Designing a nanobody against yeast Sgt2

How can a small protein grip a surface crowded with negative charge? The target, from small glutamine-rich tetratricopeptide repeat-containing protein 2 (Sgt2) of Saccharomyces cerevisiae, presents a largely helical site where aspartates and glutamates mingle with a few nonpolar residues and an arginine. Burying any of these charges means stripping away water, a cost the binder must somehow repay.

Target sequence: MAHHHHHHVDDDDMMSASKEEIAALIVNYFSSIVEKKEISEDGADSLNVAMDCISEAFGFEREAVSGILGKSEFKGQHLADILNSASRVPES

Starting nanobody (VHH): EVQLQASGGGLVQAGGSLRLSCAASRSLDDFSKLGWYRQAPGKQRELVASIILETIKFYPDSVKGRFAISRDNAENTVYLQMNSLKPEDTAVYYCNTRNYSGRNFWGQGTQVTVSS

The predicted pose of the binder on its target:
């Protein structure tokens, strides 16, 4: 199982692959927005704090995101690509 | 440029307490996250306590209830109070800060050794 687990954490079958993976996709997307300067400086400060909060809430280091996504088919920054390919309106 | 000076490590018997200090060369308000990590021989470095902003504290289950992180803004110092120490807590402890741009700064480690 490629999911993040604590010691003695019960096996979480419900959405185990999707919860940590989704959180990592979100953090990866925000990191991309900040790196590409697609948001204001104040916005980037907010996203950096948000990424830390999300990472801690799901029990992974923010720096471990690429490793988490590398164990899934969502390698790299896929959230925008996934949504664009699934959306009814192609990227304009 | 950020300099972090960690101190307070040492040898202590199981069940004992230690308090680590990390003096920063900048105001703690410059950092969005303050943290303590540890690395035991042969293991990966792991987070043991953090404060995001001034109030959002996190501890992994292995130390929750035993360790407490705090900050003293007037002294630009971060503390880690470690109680009920176990031999498993033996490690080099590092303080870390992250600024609002997401850059990390690390101090030199301080050795904590817990004898059985």
């Amino acid at each position: 199982m490629a999911h993040h687990h604590h010691h003695h954490v019960d096996d979480d079958d419900m959405m185990s692959a999707s919860k940590e993976e989704i959180a990592a996709l979100i953090v990866n997307y925000f990191s991309s927005i900040v790196e590409k300067k697609e948001i204001s400086e104040d916005g980037a400060d907010s996203l950096n704090v948000a990424m830390d909060c999300i990472s801690e809430a799901f029990g992974f280091e923010r720096e471990a995101v690429s490793g988490i996504l590398g164990k899934s088919e969502f390698k790299g920054q896929h959230l925008a690509d996934i949504l664009n390919s699934a959306s009814r309106v192609p990227e304009s | 440029e950020v300099q972090l000076q960690a101190s307070g490590g040492g040898l202590v018997q199981a069940g004992g307490s230690l308090r680590l200090s990390c003096a920063a060369s900048r105001s703690l308000d410059d950092f969005s996250k303050l943290g303590w990590y540890r690395q035991a021989p042969g293991k990966q470095r792991e987070l043991v306590a953090s404060i995001i902003l001034e109030t959002i504290k996190f501890y992994p289950d292995s130390v929750k209830g035993r360790f407490a992180i705090s900050r003293d803004n007037a002294e630009n110092t971060v503390y880690l109070q470690m109680n009920s120490l176990k031999p498993e807590d033996t490690a080099v402890y590092y303080c870390n800060t992250r600024n609002y741009s997401g850059r990390n700064f690390w101090g030199q480690g301080t050795q904590v050794t817990v004898s059985s």

Nothing here has been tested at the bench: the structures and all effects on binding come from computation. Residues are numbered sequentially along each chain, without an antibody numbering scheme. Mutations are always in the binder, and target residues are marked as such.

At the start, K33 in the binder's CDR1 loop forms a salt bridge with target E56, and R98 in CDR3 pairs with target D52 and E63. In CDR2, S50 hydrogen-bonds to target E56, while framework Y37 does so to target E61. Each mutant is built from and compared with the working design, the best so far.

Mutant 1. S32 in CDR1 grazes target V49 and D52, and I56 in CDR2 grazes target C53. In CDR3, S101 and G102 just reach target N48, with G102 also near target R62. What do S32Y, I56Q, S101R and G102N do together? Prediction: The set is beneficial and becomes the working design. Y32 lies against target V49 and D52, hydrogen-bonding to the latter. Q56 hydrogen-bonds to the backbone of target C53, R101 pairs with target D45, and N102 rests on target N48 while hydrogen-bonding to target R62. These polar partnerships probably outweigh some packing lost elsewhere, though no single mutation can claim the gain.

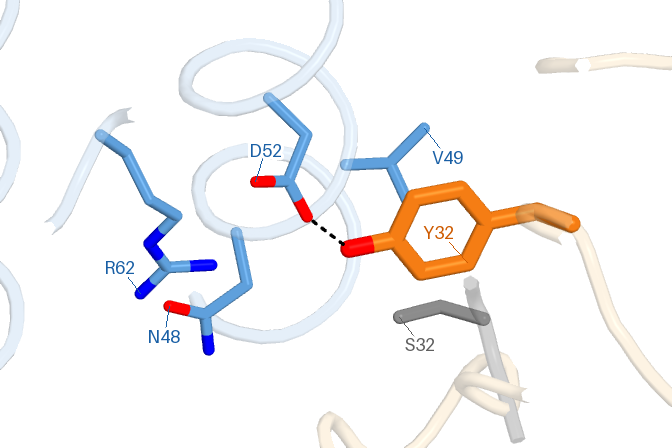
S32Y beside target N48, V49, D52 and R62, with the old side chain gray, the new one orange and target residues blue. Dashes in these pictures mark polar contacts in a single prediction; some don't hold up in repeat predictions, and the text doesn't count them.

Mutant 2. In CDR2, I52 sits against target D52, C53 and E56, and F58 against target E56 and G59. In CDR3, Y100 touches target V49 and R101 pairs with target D45. How do I52F, F58P, Y100G and R101K fare? Prediction: They are strongly deleterious, and no reliable binding arrangement emerges. Crowding at position 52 or a backbone disturbed by proline or glycine could be responsible.

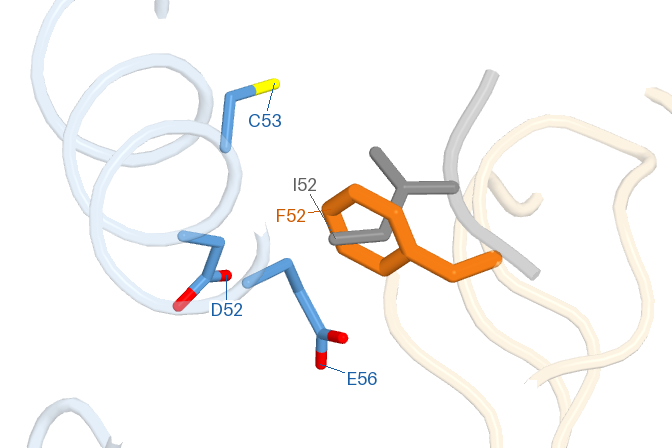
I52F with target D52, C53 and E56.

Mutant 3. R98 forms salt bridges with target D52 and E63, but also lies near the like charge of target R62. What follows from R98A? Prediction: The mutation is strongly deleterious. Alanine makes no lasting contact, and K33 and Q56 lose their polar links too. The salt bridges appear to be worth much more than relief from the repulsion.

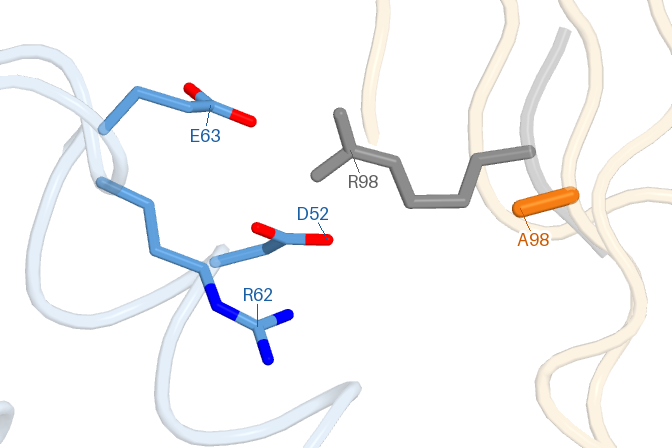
R98A with target D52, R62 and E63.

Mutant 4. F58 covers target E56 and G59, where the helix gives way to a loop. What is the effect of F58V? Prediction: Valine is deleterious. It still touches target E56 but loses G59, probably because it is too short. A new salt bridge from K33 to target E61 does not make up the difference.

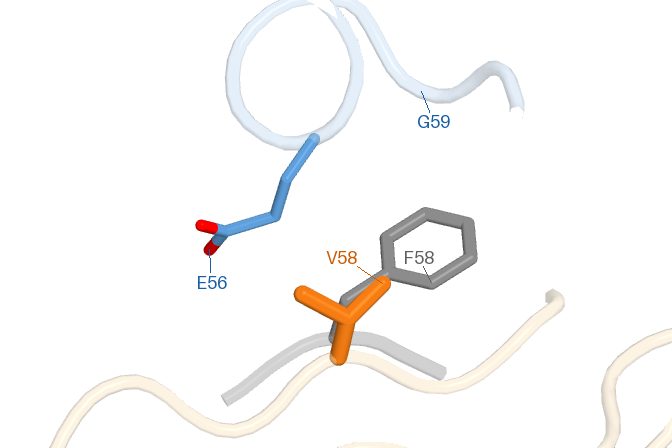
F58V with target E56 and G59.

Mutant 5. R101 leans against target D45 and forms a salt bridge with it. How does R101K compare on its own? Prediction: The exchange is neutral, and the working design keeps arginine. Lysine preserves both the packing and the salt bridge, suggesting that either positive side chain suits this aspartate.

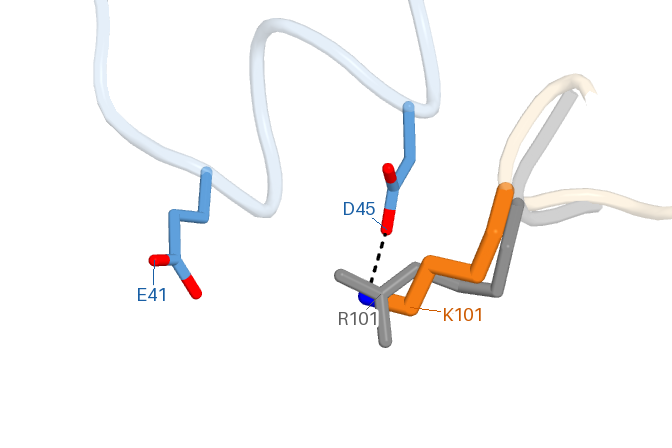
R101K with target E41 and D45.

Mutant 6. K33 pairs with target E56. What happens when K33I puts a branched hydrocarbon there? Prediction: The result is strongly deleterious. Isoleucine touches target D52, but the salt bridge is gone, as is the hydrogen bond from Q56. A nonpolar group among these carboxylates probably displaces water without compensating their charge.

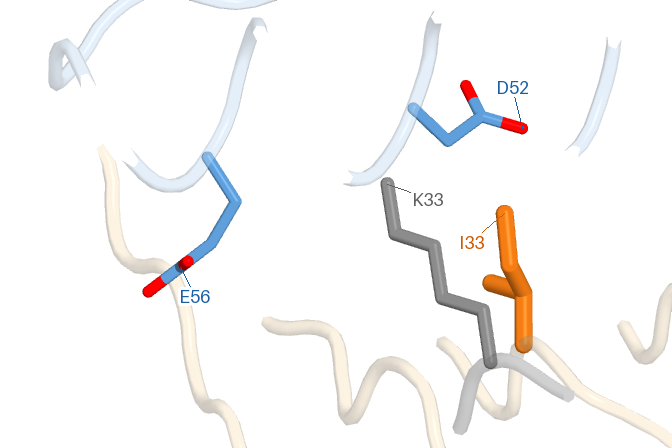
K33I with target D52 and E56.

Mutant 7. Starting again from the lysine paired with target E56, what does K33R do? Prediction: Arginine is beneficial and joins the working design. It keeps the salt bridge and also lies against target D52, although Y100 slips away from target V49. Its longer reach and broad guanidinium group may fit this acidic patch better than lysine's compact amine.

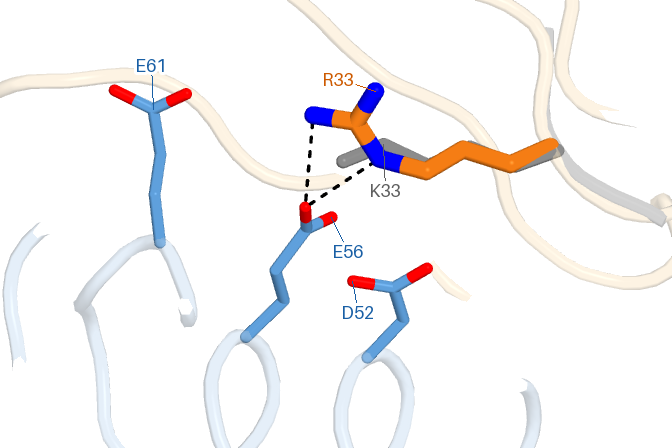
K33R with target D52, E56 and E61.

Mutant 8. Y32 covers target V49 and hydrogen-bonds to target D52, while R101 pairs with target D45. What comes of restoring the serines with Y32S and R101S? Prediction: The pair is deleterious. Both serines only brush the target, and Q56 loses its hydrogen bond, though L53 and Y100 regain earlier contacts. At least one of the larger residues therefore seems useful, but their contributions are not separated.

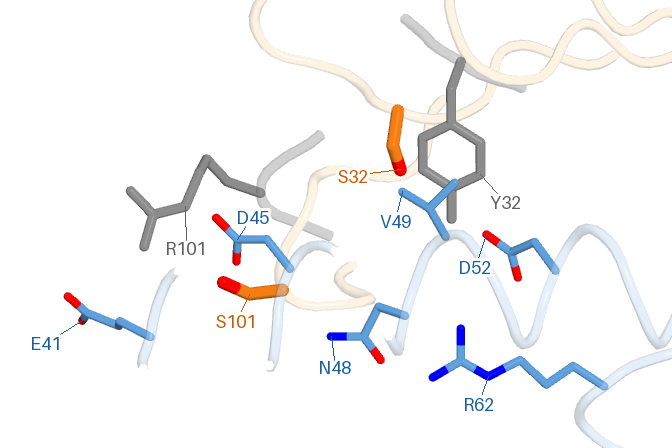
Y32S and R101S with target E41, D45, N48, V49, D52 and R62.

Mutant 9. Y32 meets target V49 and D52, and I52 spans target D52, C53 and E56. Y100 skims target D45 and V49, while N102 engages target N48 and R62. What is the combined effect of Y32E, I52V, Y100F and N102A? Prediction: This mutant is strongly deleterious. E32 puts negative charge beside target D52, V52 retains only target C53, and A102 cannot hydrogen-bond to target R62. Any of these could outweigh the closer packing of F100 against target D45 and V49.

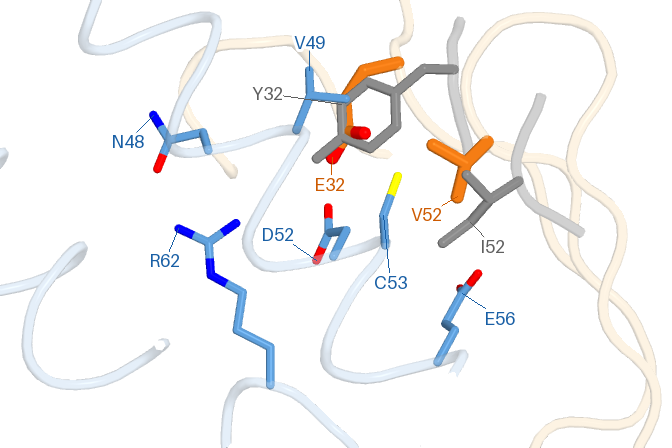
Y32E and I52V with target N48, V49, D52, C53, E56 and R62.

Mutant 10. R98 still links target D52 and E63. How does a small polar residue, introduced by R98S, perform? Prediction: Like alanine, serine is strongly deleterious. It has no stable contact with the target, and R101 and N102 lose packing. The binder's R103 picks up a salt bridge to target D52, near target R62, but apparently cannot replace an arginine that also reaches target E63.

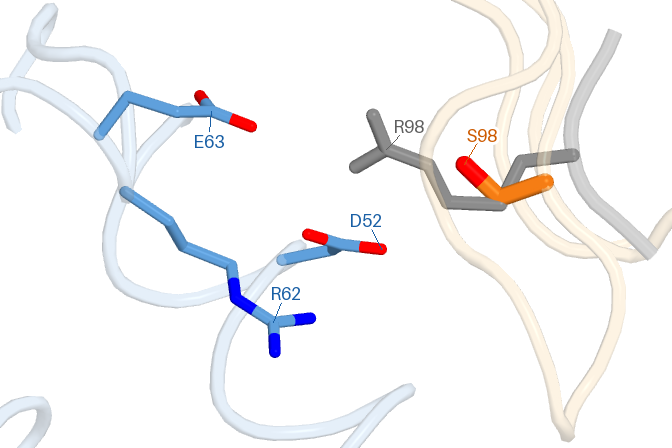
R98S with target D52, R62 and E63.

Mutant 11. Y32 and R98 both engage target D52, while R33 and S50 both bond to target E56. What do Y32R, R33K, S50Y and R98K yield? Prediction: The combination is strongly deleterious, leaving the binder's placement uncertain. Extra positive charge is evidently no guarantee at an acidic site. Tyrosine may be too bulky for position 50, but the cause cannot be singled out.

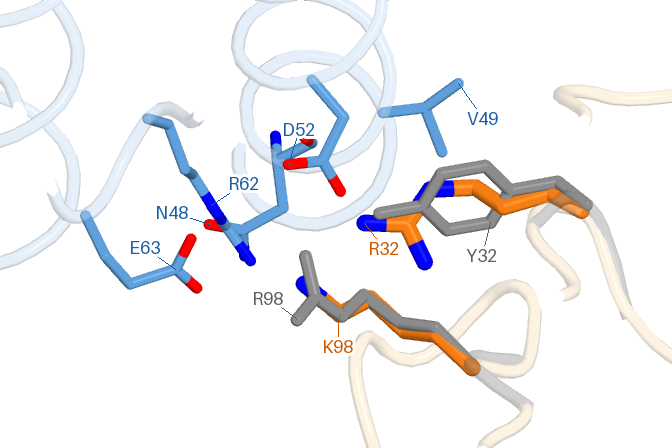
Y32R and R98K, laid onto the earlier design's pose, with target N48, V49, D52, R62 and E63.

Mutant 12. Y32 sets its ring against target V49 and D52 and hydrogen-bonds to the aspartate. What does Y32W do? Prediction: Tryptophan is strongly deleterious, and no dependable complex is found. It is larger and lacks the hydroxyl, so a poor fit, a lost hydrogen bond or both may be to blame.

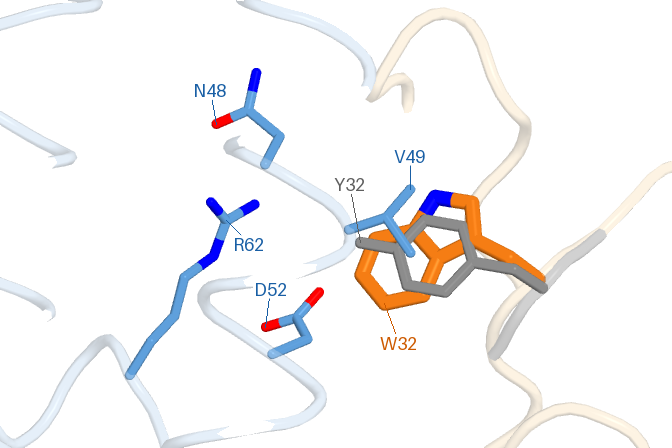
Y32W, laid onto the earlier design's pose, with target N48, V49, D52 and R62.

Mutant 13. In CDR2, L53 makes only glancing contact with target C53, and F58 rests on target E56 and G59. What happens with L53F and F58L? Prediction: The two are beneficial together and enter the working design. F53 settles against target C53, L58 reaches target F60 as well as E56 and G59, and R33 adds a salt bridge to target E61. A closer nonpolar fit is a plausible reason, with the credit undivided between the mutations.

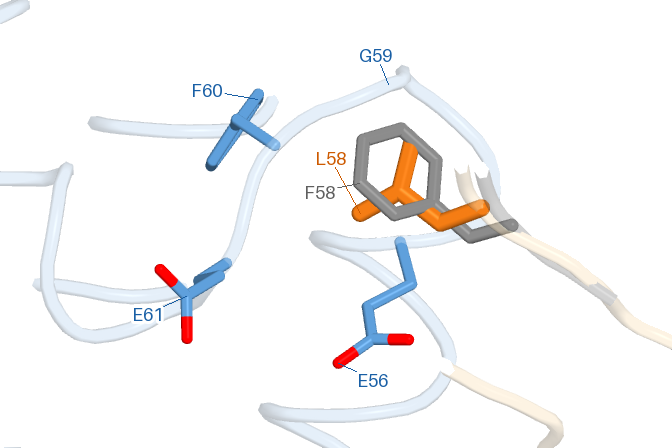
F58L with target E56, G59, F60 and E61.

Mutant 14. Y32 meets target V49 and D52, and R33 pairs with target E56 and E61. Q56 bonds to the backbone of target C53 and touches target A57, while N102 engages target N48 and R62. Where do Y32A, R33K, Q56I and N102G lead? Prediction: Their effect is strongly deleterious, with no trustworthy docking. Removing several hydrogen-bonding side chains at once probably leaves too little to orient the binder.

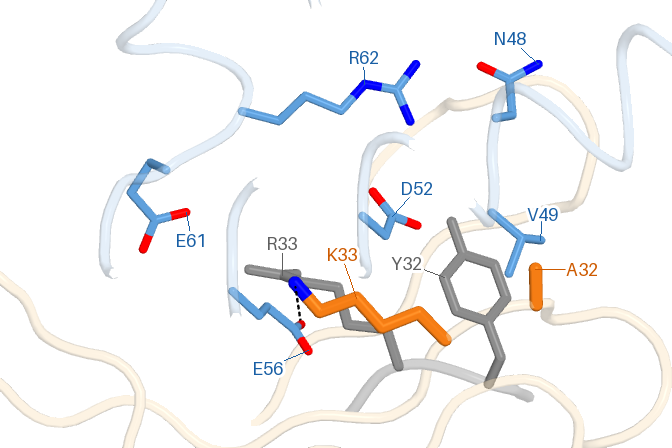
R33K and Y32A with target N48, V49, D52, E56, E61 and R62.

Mutant 15. R33, Q56 and N102 hold those same contacts, and R101 pairs with target D45. What about R33K, Q56F, R101S and N102G? Prediction: This set is also strongly deleterious. K33 pairs with target D52, E56 and E61, F56 touches target E56, and S101 hydrogen-bonds through backbone to target N48. However, the polar links to target D45, C53 and R62 disappear, and L58 leaves target F60. Those losses likely outweigh the gains.

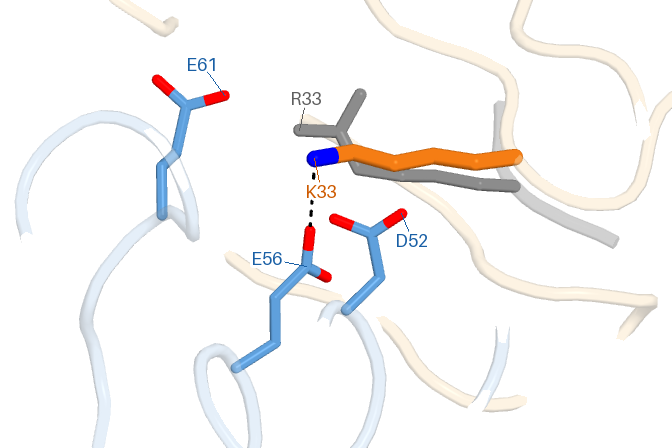
R33K with target D52, E56 and E61.

Mutant 16. R101 forms a salt bridge with target D45. What is the consequence of R101P alone? Prediction: Proline is strongly deleterious, and the binder has no convincing position on the target. Whereas lysine kept the charge, proline removes it and also restricts the backbone, which may distort CDR3.

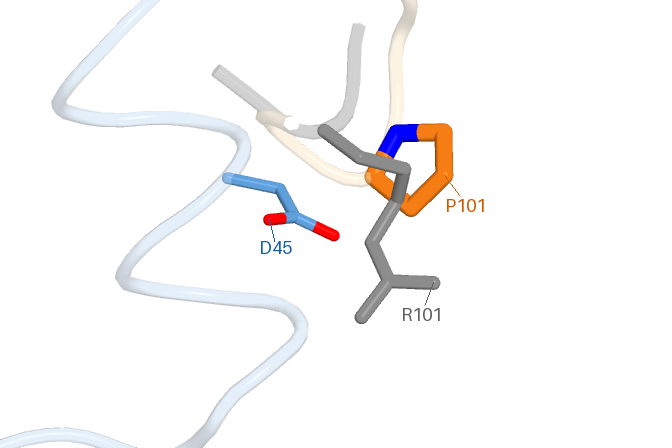
R101P with target D45.

Mutant 17. F53 lies against target C53. How does F53I, another nonpolar choice, compare? Prediction: Isoleucine is deleterious. It still touches the cysteine, but Q56 loses its hydrogen bond to that residue's backbone. The aromatic ring may position CDR2 better than a branched chain, although the contacts explain this only partly.

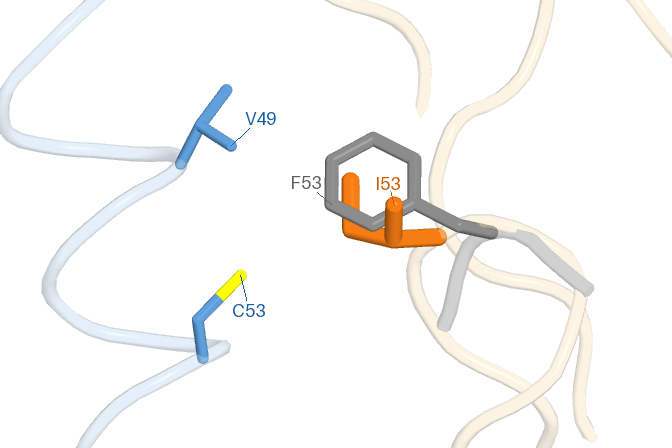
F53I with target V49 and C53.

Mutant 18. L58 nestles against target E56, G59 and F60, while Y100 lightly touches target D45 and V49. What do L58K and Y100N bring? Prediction: The pair is strongly deleterious, and the binding geometry is unresolved. Despite the nearby glutamates, lysine may be ill suited to packing beside target F60, but the loss of the tyrosine ring could matter too.

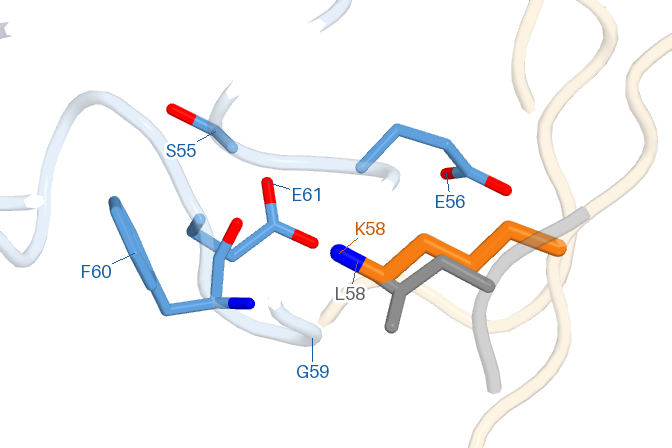
L58K with target S55, E56, G59, F60 and E61.

The best design overall is mutant 13, which carries S32Y, K33R, L53F, I56Q, F58L, S101R and G102N. It is predicted to be greatly improved over the starting nanobody, and its interface is modelled with confidence.

Final sequence: EVQLQASGGGLVQAGGSLRLSCAASRSLDDFYRLGWYRQAPGKQRELVASIIFETQKLYPDSVKGRFAISRDNAENTVYLQMNSLKPEDTAVYYCNTRNYRNRNFWGQGTQVTVSS

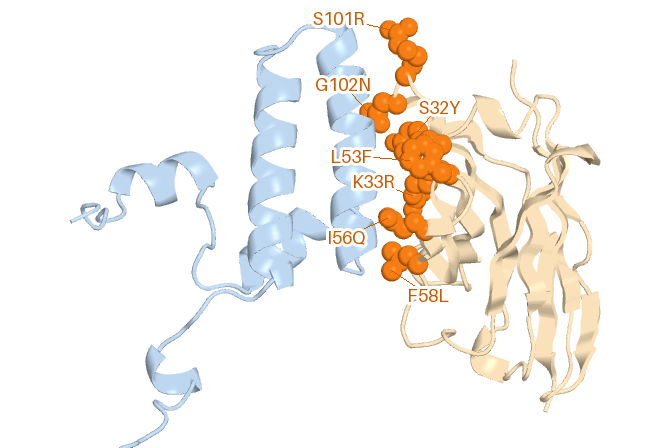
The whole final complex, with the target pale blue, the binder pale orange and side chains that differ from the start as orange spheres.

What does this target want from a binder? The predictions favor positive charges placed precisely against its carboxylates: arginine at binder position 98 for target D52 and E63, arginine at 33 for target E56 and E61, and arginine or lysine at 101 for target D45. They also favor tyrosine at 32, which combines cover for target V49 with a hydrogen bond to target D52.

Around these, the favored design fits I52 and F53 against target C53, L58 against target G59 and F60, and framework L47 against target E61. Binder Y37, S50, Q56 and N102 supply hydrogen bonds, though their individual worth is not established.

The predictions argue against small uncharged residues at 98, isoleucine at 33 or 53, tryptophan at 32, valine at 58 and proline at 101. Negative charge at 32, extra bulk at 50 or 52 and lysine at 58 are also suspect, but appear only alongside other mutations.